# Fitting a nanobody to XisI

The nanobody covers a mixed surface on the XisI protein of Cuspidothrix issatschenkoi. A polar strand and loop offer backbone hydrogen bonds, while an adjoining aromatic patch extends onto a helix.

Target sequence: MDRIETYRNMIRNALKSYLDISYANANIRNRAAFDSESDQYLIISEGWAEKKHLHSCLIHIEIINGKVWIQCDNTEYGVANELMQSGIPKEDIVLGFHEPNVRQYTGFAVA

Starting nanobody: QVQLQESGGGLVQAGGSLRLSCAASGNTYGFSYMGWYRQAPGKEREFVAAIYSNESPIYADSVKGRFTISRDNAKNTVYLQMNSLKPEDTAVYYCASPDYQYWGQGTQVTVSS

Here is the predicted structure of the unmutated complex.
């Protein structure tokens, strides 16, 4: 019923699909960190290639002022379209990984 | 170590065409999108075009209808076809990875009238 709680569920469901991904050329696993109190939704890729620790943000989504901000998206398909297909309108999605003046060309919200 | 290498720049007459390439190497994963930017002497860098891994493009208004961005995921390469070139398109063209962490060295495009 609550629009923001609906968005939280849609975000969690979309991001959970990335937890089962395997990487053939490195011992890397995806980890989720979801905090609804601050509306922070992260997928971290963590692992090792021989003696090198690999650690990076795969996806970072947050909810700011009723809108879904995609702050990091290093996926091959992009998570914005997945969120739209779940029912989040384009006007409520911001591609935060683009610099502000590029956002006007994306068709998503600018802020 | 990730490297981006642009190519395809040069001197061309107004109304002409060029095709730029950006080859990526050293990345463990594919990029969710790649972008082209340009910078003329004494001016700020400006956005030109970007393409997502699903091949959806976006364009700055100044190039829409004249430039076409495309990608070949198997070759890890992004292309910018530039048609109907104008002297105002003269700049160094750069490709950039997501979050602007990696940039190429640039390729010069000069459009003479």
């Amino acid at each position: 019923m609550d629009r923001i709680e609906t968005y939280r569920n849609m975000i969690r469901n979309a991001l959970k699909s990335y937890l089962d991904i395997s990487y053939a050329n490195a011992n890397i696993r995806n980890r989720a960190a979801f905090d609804s109190e601050s509306d922070q939704y992260l997928i971290i890729s963590e692992g090792w290639a021989e003696k090198k620790h690999l650690h990076s943000c795969l996806i970072h989504i947050e909810i700011i002022n009723g809108k879904v901000w995609i702050q990091c998206d290093n996926t091959e398909y992009g998570v914005a379209n997945e969120l739209m297909q779940s029912g989040i309108p384009k006007e409520d999605i911001v591609l935060g990984f683009h610099e502000p003046n590029v956002r006007q060309y994306t068709g998503f919200a600018v802020a | 170590q990730v490297q981006l290498q642009e190519s395809g720049g040069g001197l061309v007459q107004a109304g002409g065409s060029l095709r730029l390439s950006c080859a990526a190497s050293g990345n463990t994963y594919g990029f969710s999108y790649m972008g082209w930017y340009r910078q003329a002497p004494g001016k700020e860098r400006e956005f030109v075009a970007a393409i997502y891994s699903n091949e959806s493009p976006i364009y700055a208004d100044s190039v829409k209808g004249r430039f076409t961005i495309s990608r070949d995921n198997a070759k890890n390469t992004v292309y910018l076809q530039m048609n109907s070139l104008k002297p105002e398109d003269t700049a160094v063209y750069y490709c950039a990875s997501p979050d602007y962490q990696y940039w190429g060295q640039g390729t010069q495009v000069t459009v003479s009238s």

All structures and binding outcomes here are computational estimates, and none has been measured. Residues are numbered sequentially along each chain, not by an antibody scheme. Every swap is in the binder, and each variant is built from and compared with the template, the best design so far.

## The polar loop and aromatic patch

Problem: Binder Ser32 hydrogen-bonds to the target's Asp73 backbone and rests against its Asn74. Binder Tyr33 covers target Phe97 and His98, and binder Tyr59 grazes target Tyr105. What do S32R, Y33L and Y59L do?

Solution: Predicted affinity is lower, and no reliable pose emerges. Arginine may be too bulky for serine's place beside the target backbone.

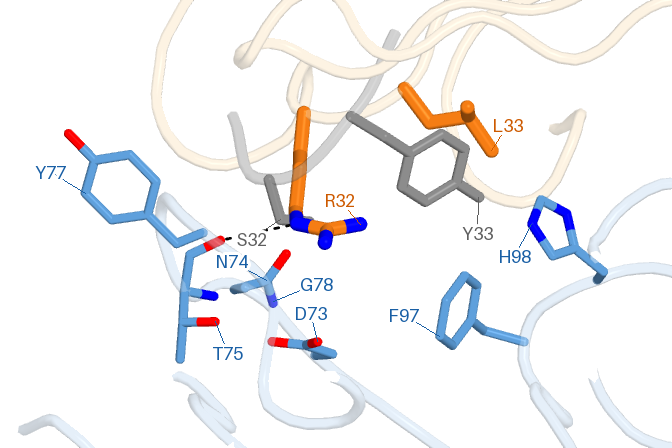
S32R and Y33L, with old side chains gray, new ones orange, and target residues including Asp73 and Phe97 blue. Dashes in these pictures mark polar contacts in a single prediction; the description keeps to bonds found in a majority of the models.

Problem: Binder Asn54 skims target Glu76, Tyr77 and Asn81, binder Pro98 brushes target Asn74, and binder Tyr100 lies against target Glu99, hydrogen-bonding to its backbone. How does Y33R fare with N54D, P98Y and Y100H?

Solution: The set is predicted to impair binding. With no trustworthy pose, the cause stays open.

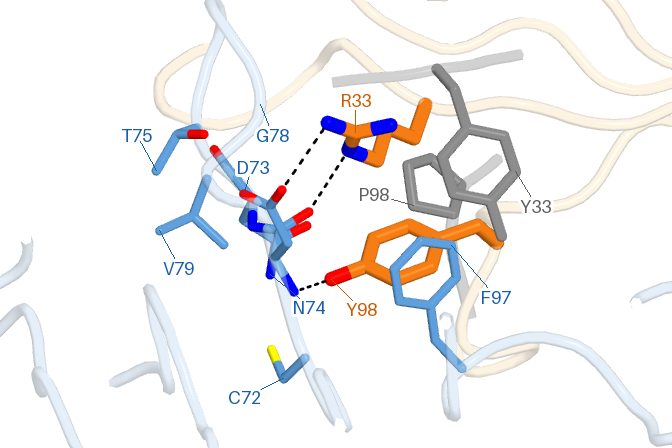
Y33R and P98Y near target Asn74 and Phe97.

Problem: Binder Tyr52 contacts target Phe97 and hydrogen-bonds to target His98, while binder Ile58 leans on target Tyr105 and Thr106. What follows from Y33N, Y52L and I58F?

Solution: The swaps are predicted to be harmless, and the template stays. Binder Asn33 retains target Phe97, while binder Leu52 only grazes target Leu95 and Phe108. Binder Phe58 keeps the helix contacts and adds target His98, so its ring may offset the losses.

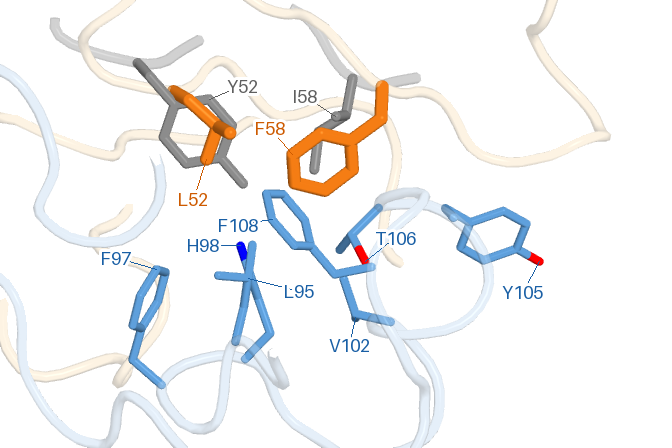
I58F and Y52L among target Phe97, His98 and Tyr105.

Problem: S32G removes the hydroxyl beside target Asp73, and D99Q replaces an aspartate with no lasting partner. What is the net effect?

Solution: Predicted affinity is about level, so neither is kept. Binder Gln99 hydrogen-bonds to the target's Asp73 backbone and Asn74 and meets its Cys72 and Phe97. This may balance hydrogen bonds lost at binder positions 32, 52 and 100.

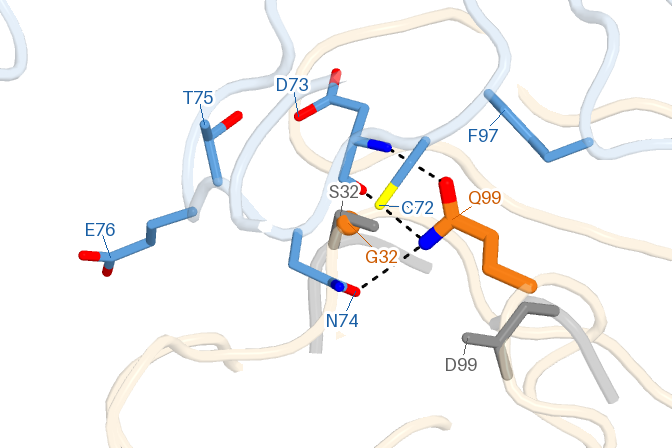
S32G and D99Q beside target Asp73 and Asn74.

Problem: Y33H shrinks the ring on target Phe97 and His98, while N54I and Y59I replace light contacts with the loop and helix. What happens?

Solution: Predicted binding is essentially unchanged, and the template stands. Binder His33 still meets target Phe97. Binder Tyr52 trades its hydrogen bond to target His98 for bonds to target Asp73 and the Val79 backbone, perhaps compensating for losses elsewhere.

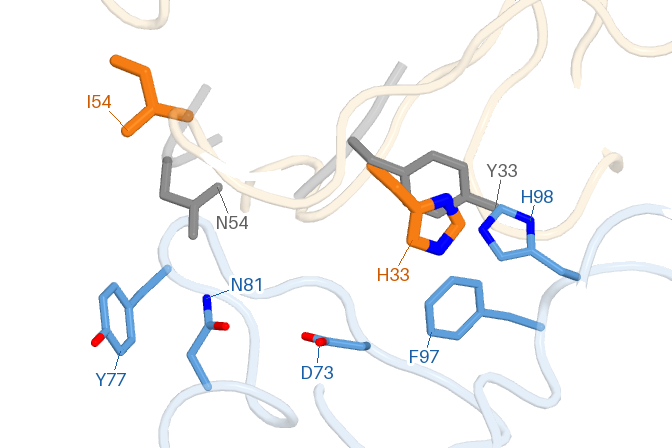
Y33H and N54I with target Tyr77 and Phe97.

Problem: Y33L replaces that same ring with a branched aliphatic chain, and Y59M alters the glancing contact with target Tyr105. How does the pair do?

Solution: Predicted affinity is far lower, with no dependable pose. Since asparagine and histidine are tolerated at binder position 33, leucine's shape or lack of polarity may be responsible, though Y59M could contribute.

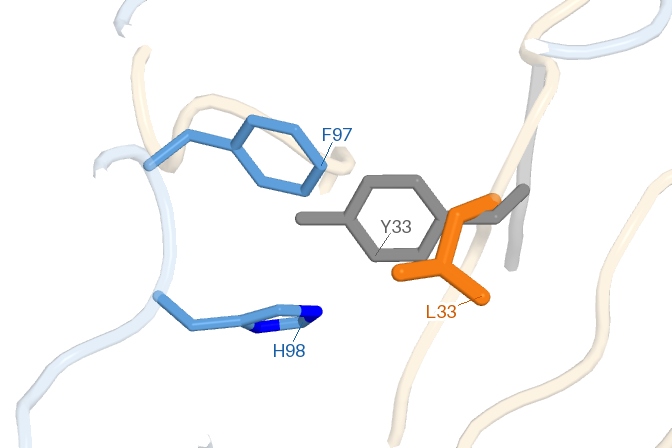
Y33L against target Phe97 and His98.

Problem: S32N and Y33I change the residues facing target Asp73 and Phe97, while I58T and Y59L change those near target Tyr105. What results?

Solution: The variant is predicted to diminish binding and cannot be placed reliably. An aliphatic residue at binder position 33 is again one suspect among several.

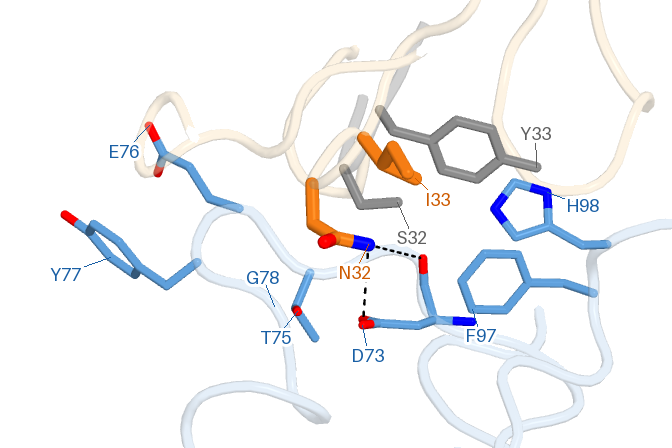
S32N and Y33I near target Asp73 and Phe97.

Problem: Y52F and Y100D replace tyrosines that hydrogen-bond to target His98 and Glu99. What happens when the peripheral swaps N54I and Y59R join them?

Solution: Together they are predicted to be harmful. The pose is uncertain, but the missing hydroxyl at binder position 52 or repulsion between aspartate and target Glu99 could matter.

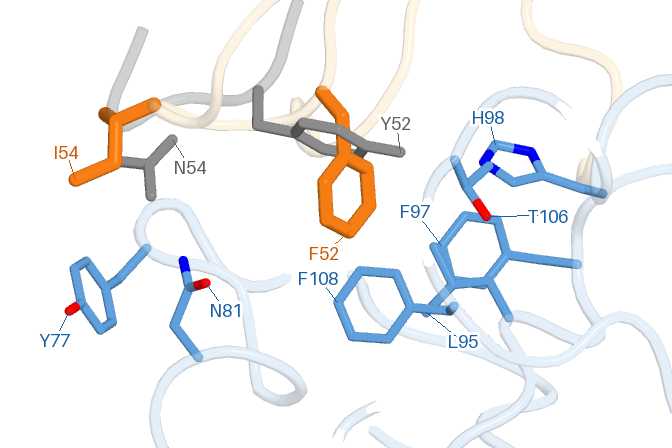
Y52F and N54I with target Tyr77, Phe97 and His98.

Problem: Binder Ser53 hydrogen-bonds to the backbone of target Glu76 and Tyr77. How does S53N fare alongside S32D, Y52N and P98I?

Solution: The set is predicted to destabilize the complex severely, leaving no credible pose. Enlarging both serines may crowd the loop, and aspartate may repel target Asp73.

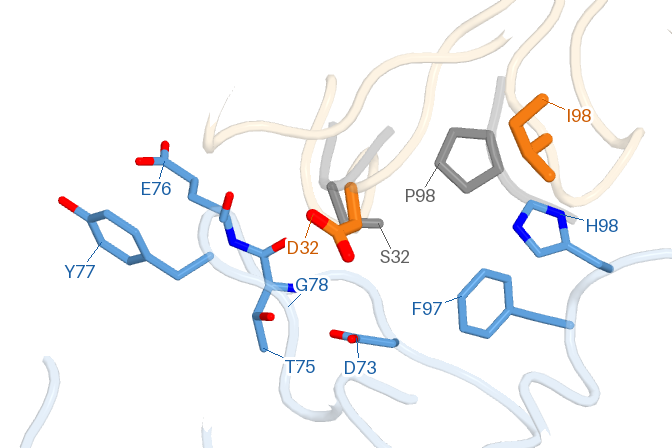
S32D and P98I, overlaid on the template's pose, near target Asp73 and Phe97.

Problem: S32E and Y59D put acids where the template touches target Asp73 and Tyr105. What is the effect?

Solution: Predicted affinity is lower, and the binding geometry is unresolved. Every variant enlarging binder Ser32 has lost ground regardless of charge, suggesting limited room.

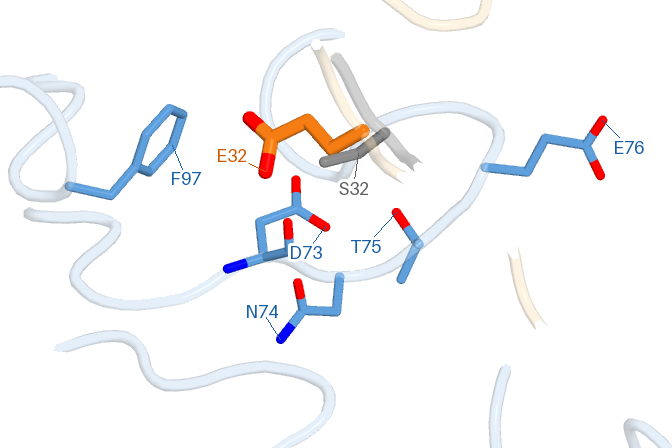
S32E beside target Asp73 and Glu76.

## The CDR1 flank and the loop beside CDR2

Problem: Binder Thr28 has no steady partner, and binder Tyr29 rests on target Tyr23. What do T28R and Y29T do, with S53N at the loop and I58L at the helix?

Solution: They are predicted to impair binding. No firm pose is available, though lost aromatic packing or a crowded loop is plausible.

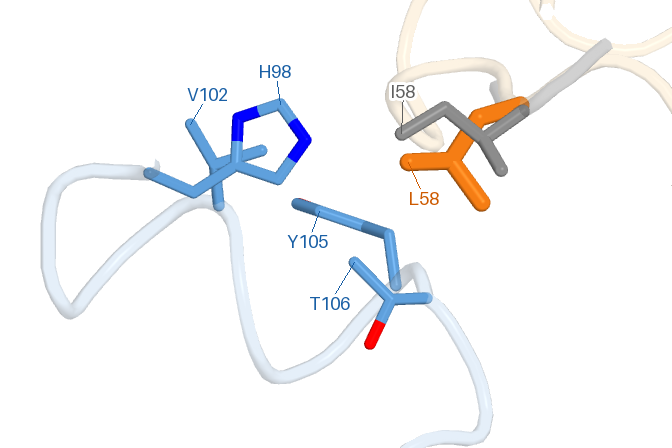
I58L near target Tyr105 and Thr106.

Problem: Binder Phe31 just reaches target Thr75. What if F31S accompanies Y52I, S53R and I58T, which alter contacts with the patch, loop and helix?

Solution: Predicted affinity is much lower, without a convincing pose. Losing the ring at binder position 52 while adding a long arginine next door may spoil the fit.

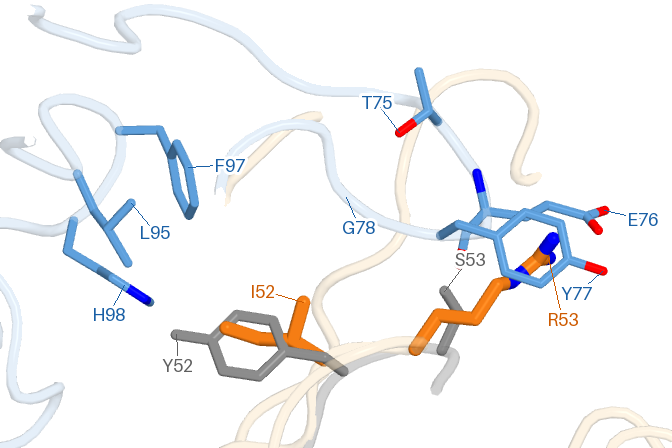
S53R and Y52I, overlaid on the template's pose, near target Glu76 and Phe97.

Problem: T28W and D99Q replace unengaged residues, while Y29F and Y100N replace the tyrosines on target Tyr23 and Glu99. How does this variant compare?

Solution: It is predicted to improve binding and becomes the template. Binder Trp28 settles against target Ile28 and Leu54, and binder Phe29 against target Ser45, Ser56 and Leu58. Binder Gln99 and Asn100 make little contact, while binder Tyr52 shifts its hydrogen bond from target His98 to Asp73. Newly buried hydrophobic surface probably helps, although no swap is tested alone.

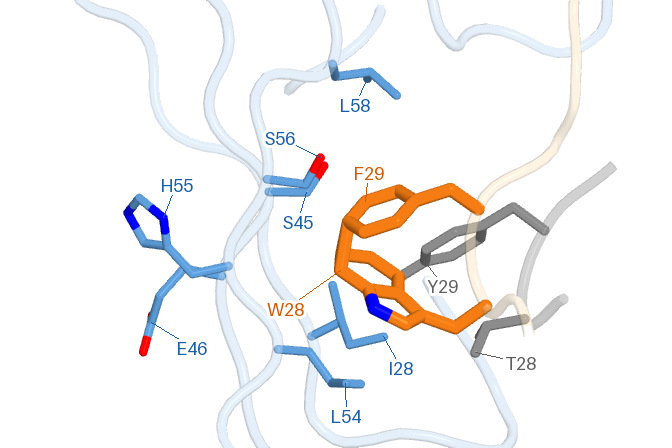
Y29F and T28W among target Ile28, Leu54 and Leu58.

Problem: Binder Gly30 grazes target Asn74, and binder Ser53 now rests on target Tyr77, hydrogen-bonding to its backbone. What do G30L and S53G bring?

Solution: Predicted affinity is higher, and both carry forward. Binder Leu30 meets target Glu76, binder Trp28 adds target Tyr23, and binder Gly53 only skims the loop. The added packing, or glycine's backbone freedom, may outweigh the lost hydrogen bond.

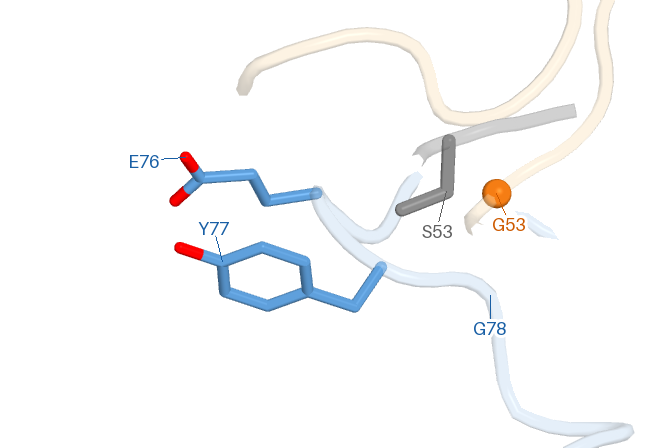
S53G beside target Glu76, Tyr77 and Gly78.

## Where the loop meets the patch

Problem: Binder Tyr52 now nestles among target Asp73, Gly78, Ala80, Leu95 and Phe97, hydrogen-bonding to Asp73 and the Ala80 backbone. Binder Tyr102 has no regular contact. What follows from Y52D and Y102S?

Solution: The pair is predicted to diminish binding sharply and is dropped. Binder Asp52 merely brushes target Asn81, and binder Glu55 loses a salt bridge to target Lys90. Vacating the tyrosine's pocket is the likeliest cause.

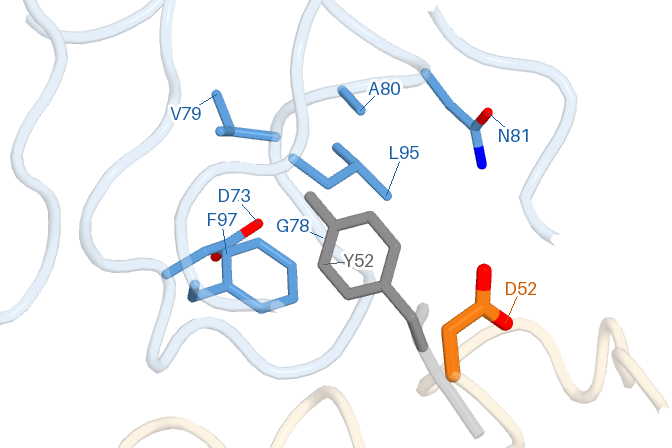
Y52D with target Asp73, Ala80 and Phe97.

Problem: Binder Ser32 hydrogen-bonds to the backbone of target Asp73 and Thr75, binder Tyr33 covers target Phe97 and His98, and binder Asn54 pairs backbone to backbone with target Tyr77. What about S32G, Y33E and N54R?

Solution: The trio is predicted to stabilize the complex and enters the template. Binder Glu33 and Arg54 keep their predecessors' contacts, while binder Gly32 gives up its hydrogen bonds and binder Leu30 its packing against target Glu76. The contacts do not explain the gain.

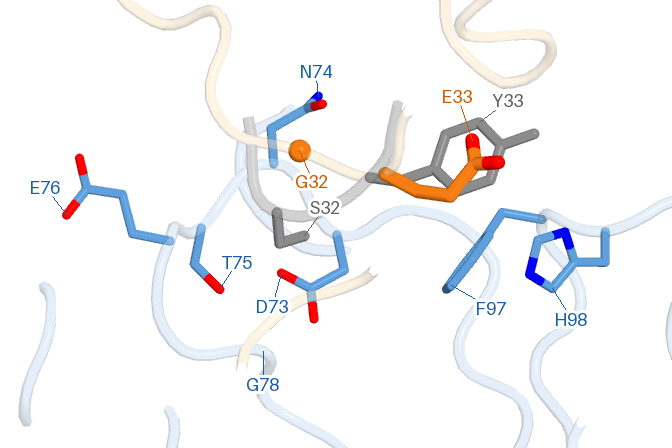
S32G and Y33E near target Asp73, Phe97 and His98.

Problem: Binder Phe31 lies against target Glu76, binder Ala50 grazes target His98, and binder Tyr52 fills its pocket. How do F31Y, A50S and Y52L fare?

Solution: Predicted affinity is lower, so the template holds. Binder Tyr31 and Ser50 keep the same partners, but binder Leu52 loses tyrosine's hydrogen bonds and its packing with target Ala80 and Leu95. Leucine is probably too short and nonpolar to use this pocket fully, despite being tolerated in a variant of the starting design.

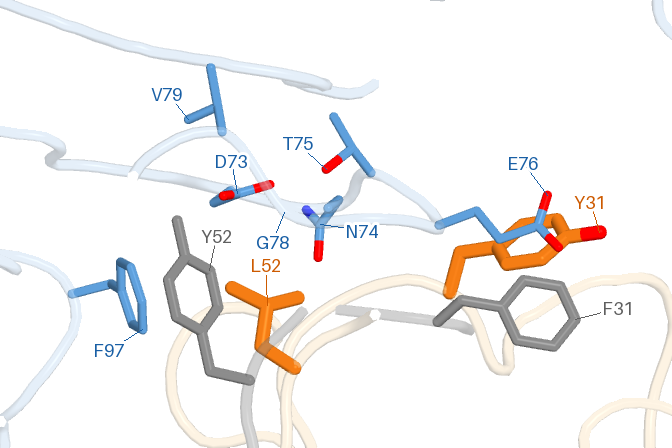
Y52L and F31Y with target Asp73, Glu76 and Phe97.

Problem: Binder Gly53 skims the loop, binder Arg54 holds target Tyr77, and binder Asn100 now hydrogen-bonds to target Asn74. What do G53E, R54L and N100Y do?

Solution: They are predicted to be very harmful and are not kept. No reliable pose remains, but glutamate could crowd the loop and repel target Glu76.

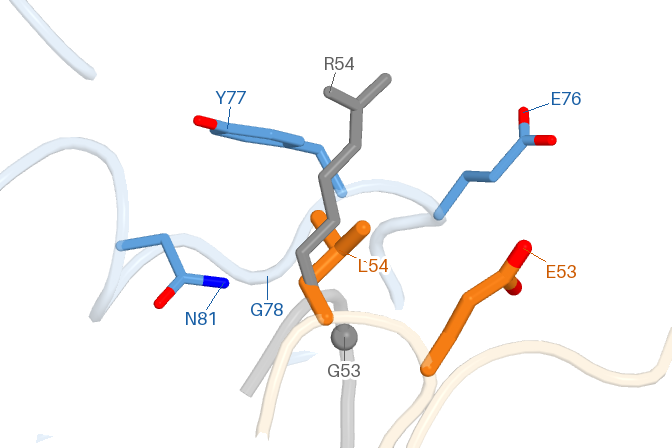
R54L and G53E beside target Glu76 and Tyr77.

## The whole interface

The best design carries T28W, Y29F, G30L, S32G, Y33E, S53G, N54R, D99Q and Y100N. Its predicted affinity is far higher than the starting nanobody's, and its interface is modelled with confidence.

Final sequence: QVQLQESGGGLVQAGGSLRLSCAASGNWFLFGEMGWYRQAPGKEREFVAAIYGRESPIYADSVKGRFTISRDNAKNTVYLQMNSLKPEDTAVYYCASPQNQYWGQGTQVTVSS

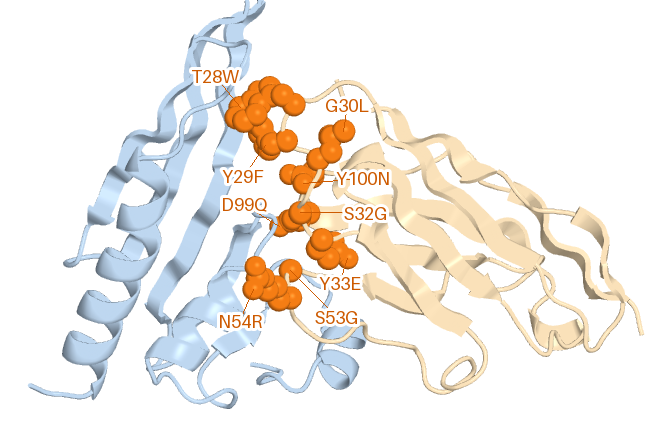
The final complex, with target pale blue, binder pale orange and changed side chains as orange spheres.

The predictions favor tyrosine at binder position 52, where it combines packing with hydrogen bonds to target Asp73 and the Val79 and Ala80 backbone. On the flanks they favor hydrophobic side chains: binder Trp28 against target Tyr23, Ile28 and Leu54, and binder Phe47 and Ile58 around target Tyr105. Along the polar stretch, the binder's amides Gln99 and Asn100 hydrogen-bond to target Asn74, while binder Phe31 and Arg54 rest on target Glu76 and Tyr77.

Binder positions 32 and 53 fare best when tiny, and position 33 accepts tyrosine, histidine, asparagine or glutamate against target Phe97. Because the swaps come in groups, these preferences are inferences. With that caution, the predictions argue against anything larger than serine at 32 or 53, against leucine, isoleucine or arginine at 33, and against giving up the tyrosine at 52.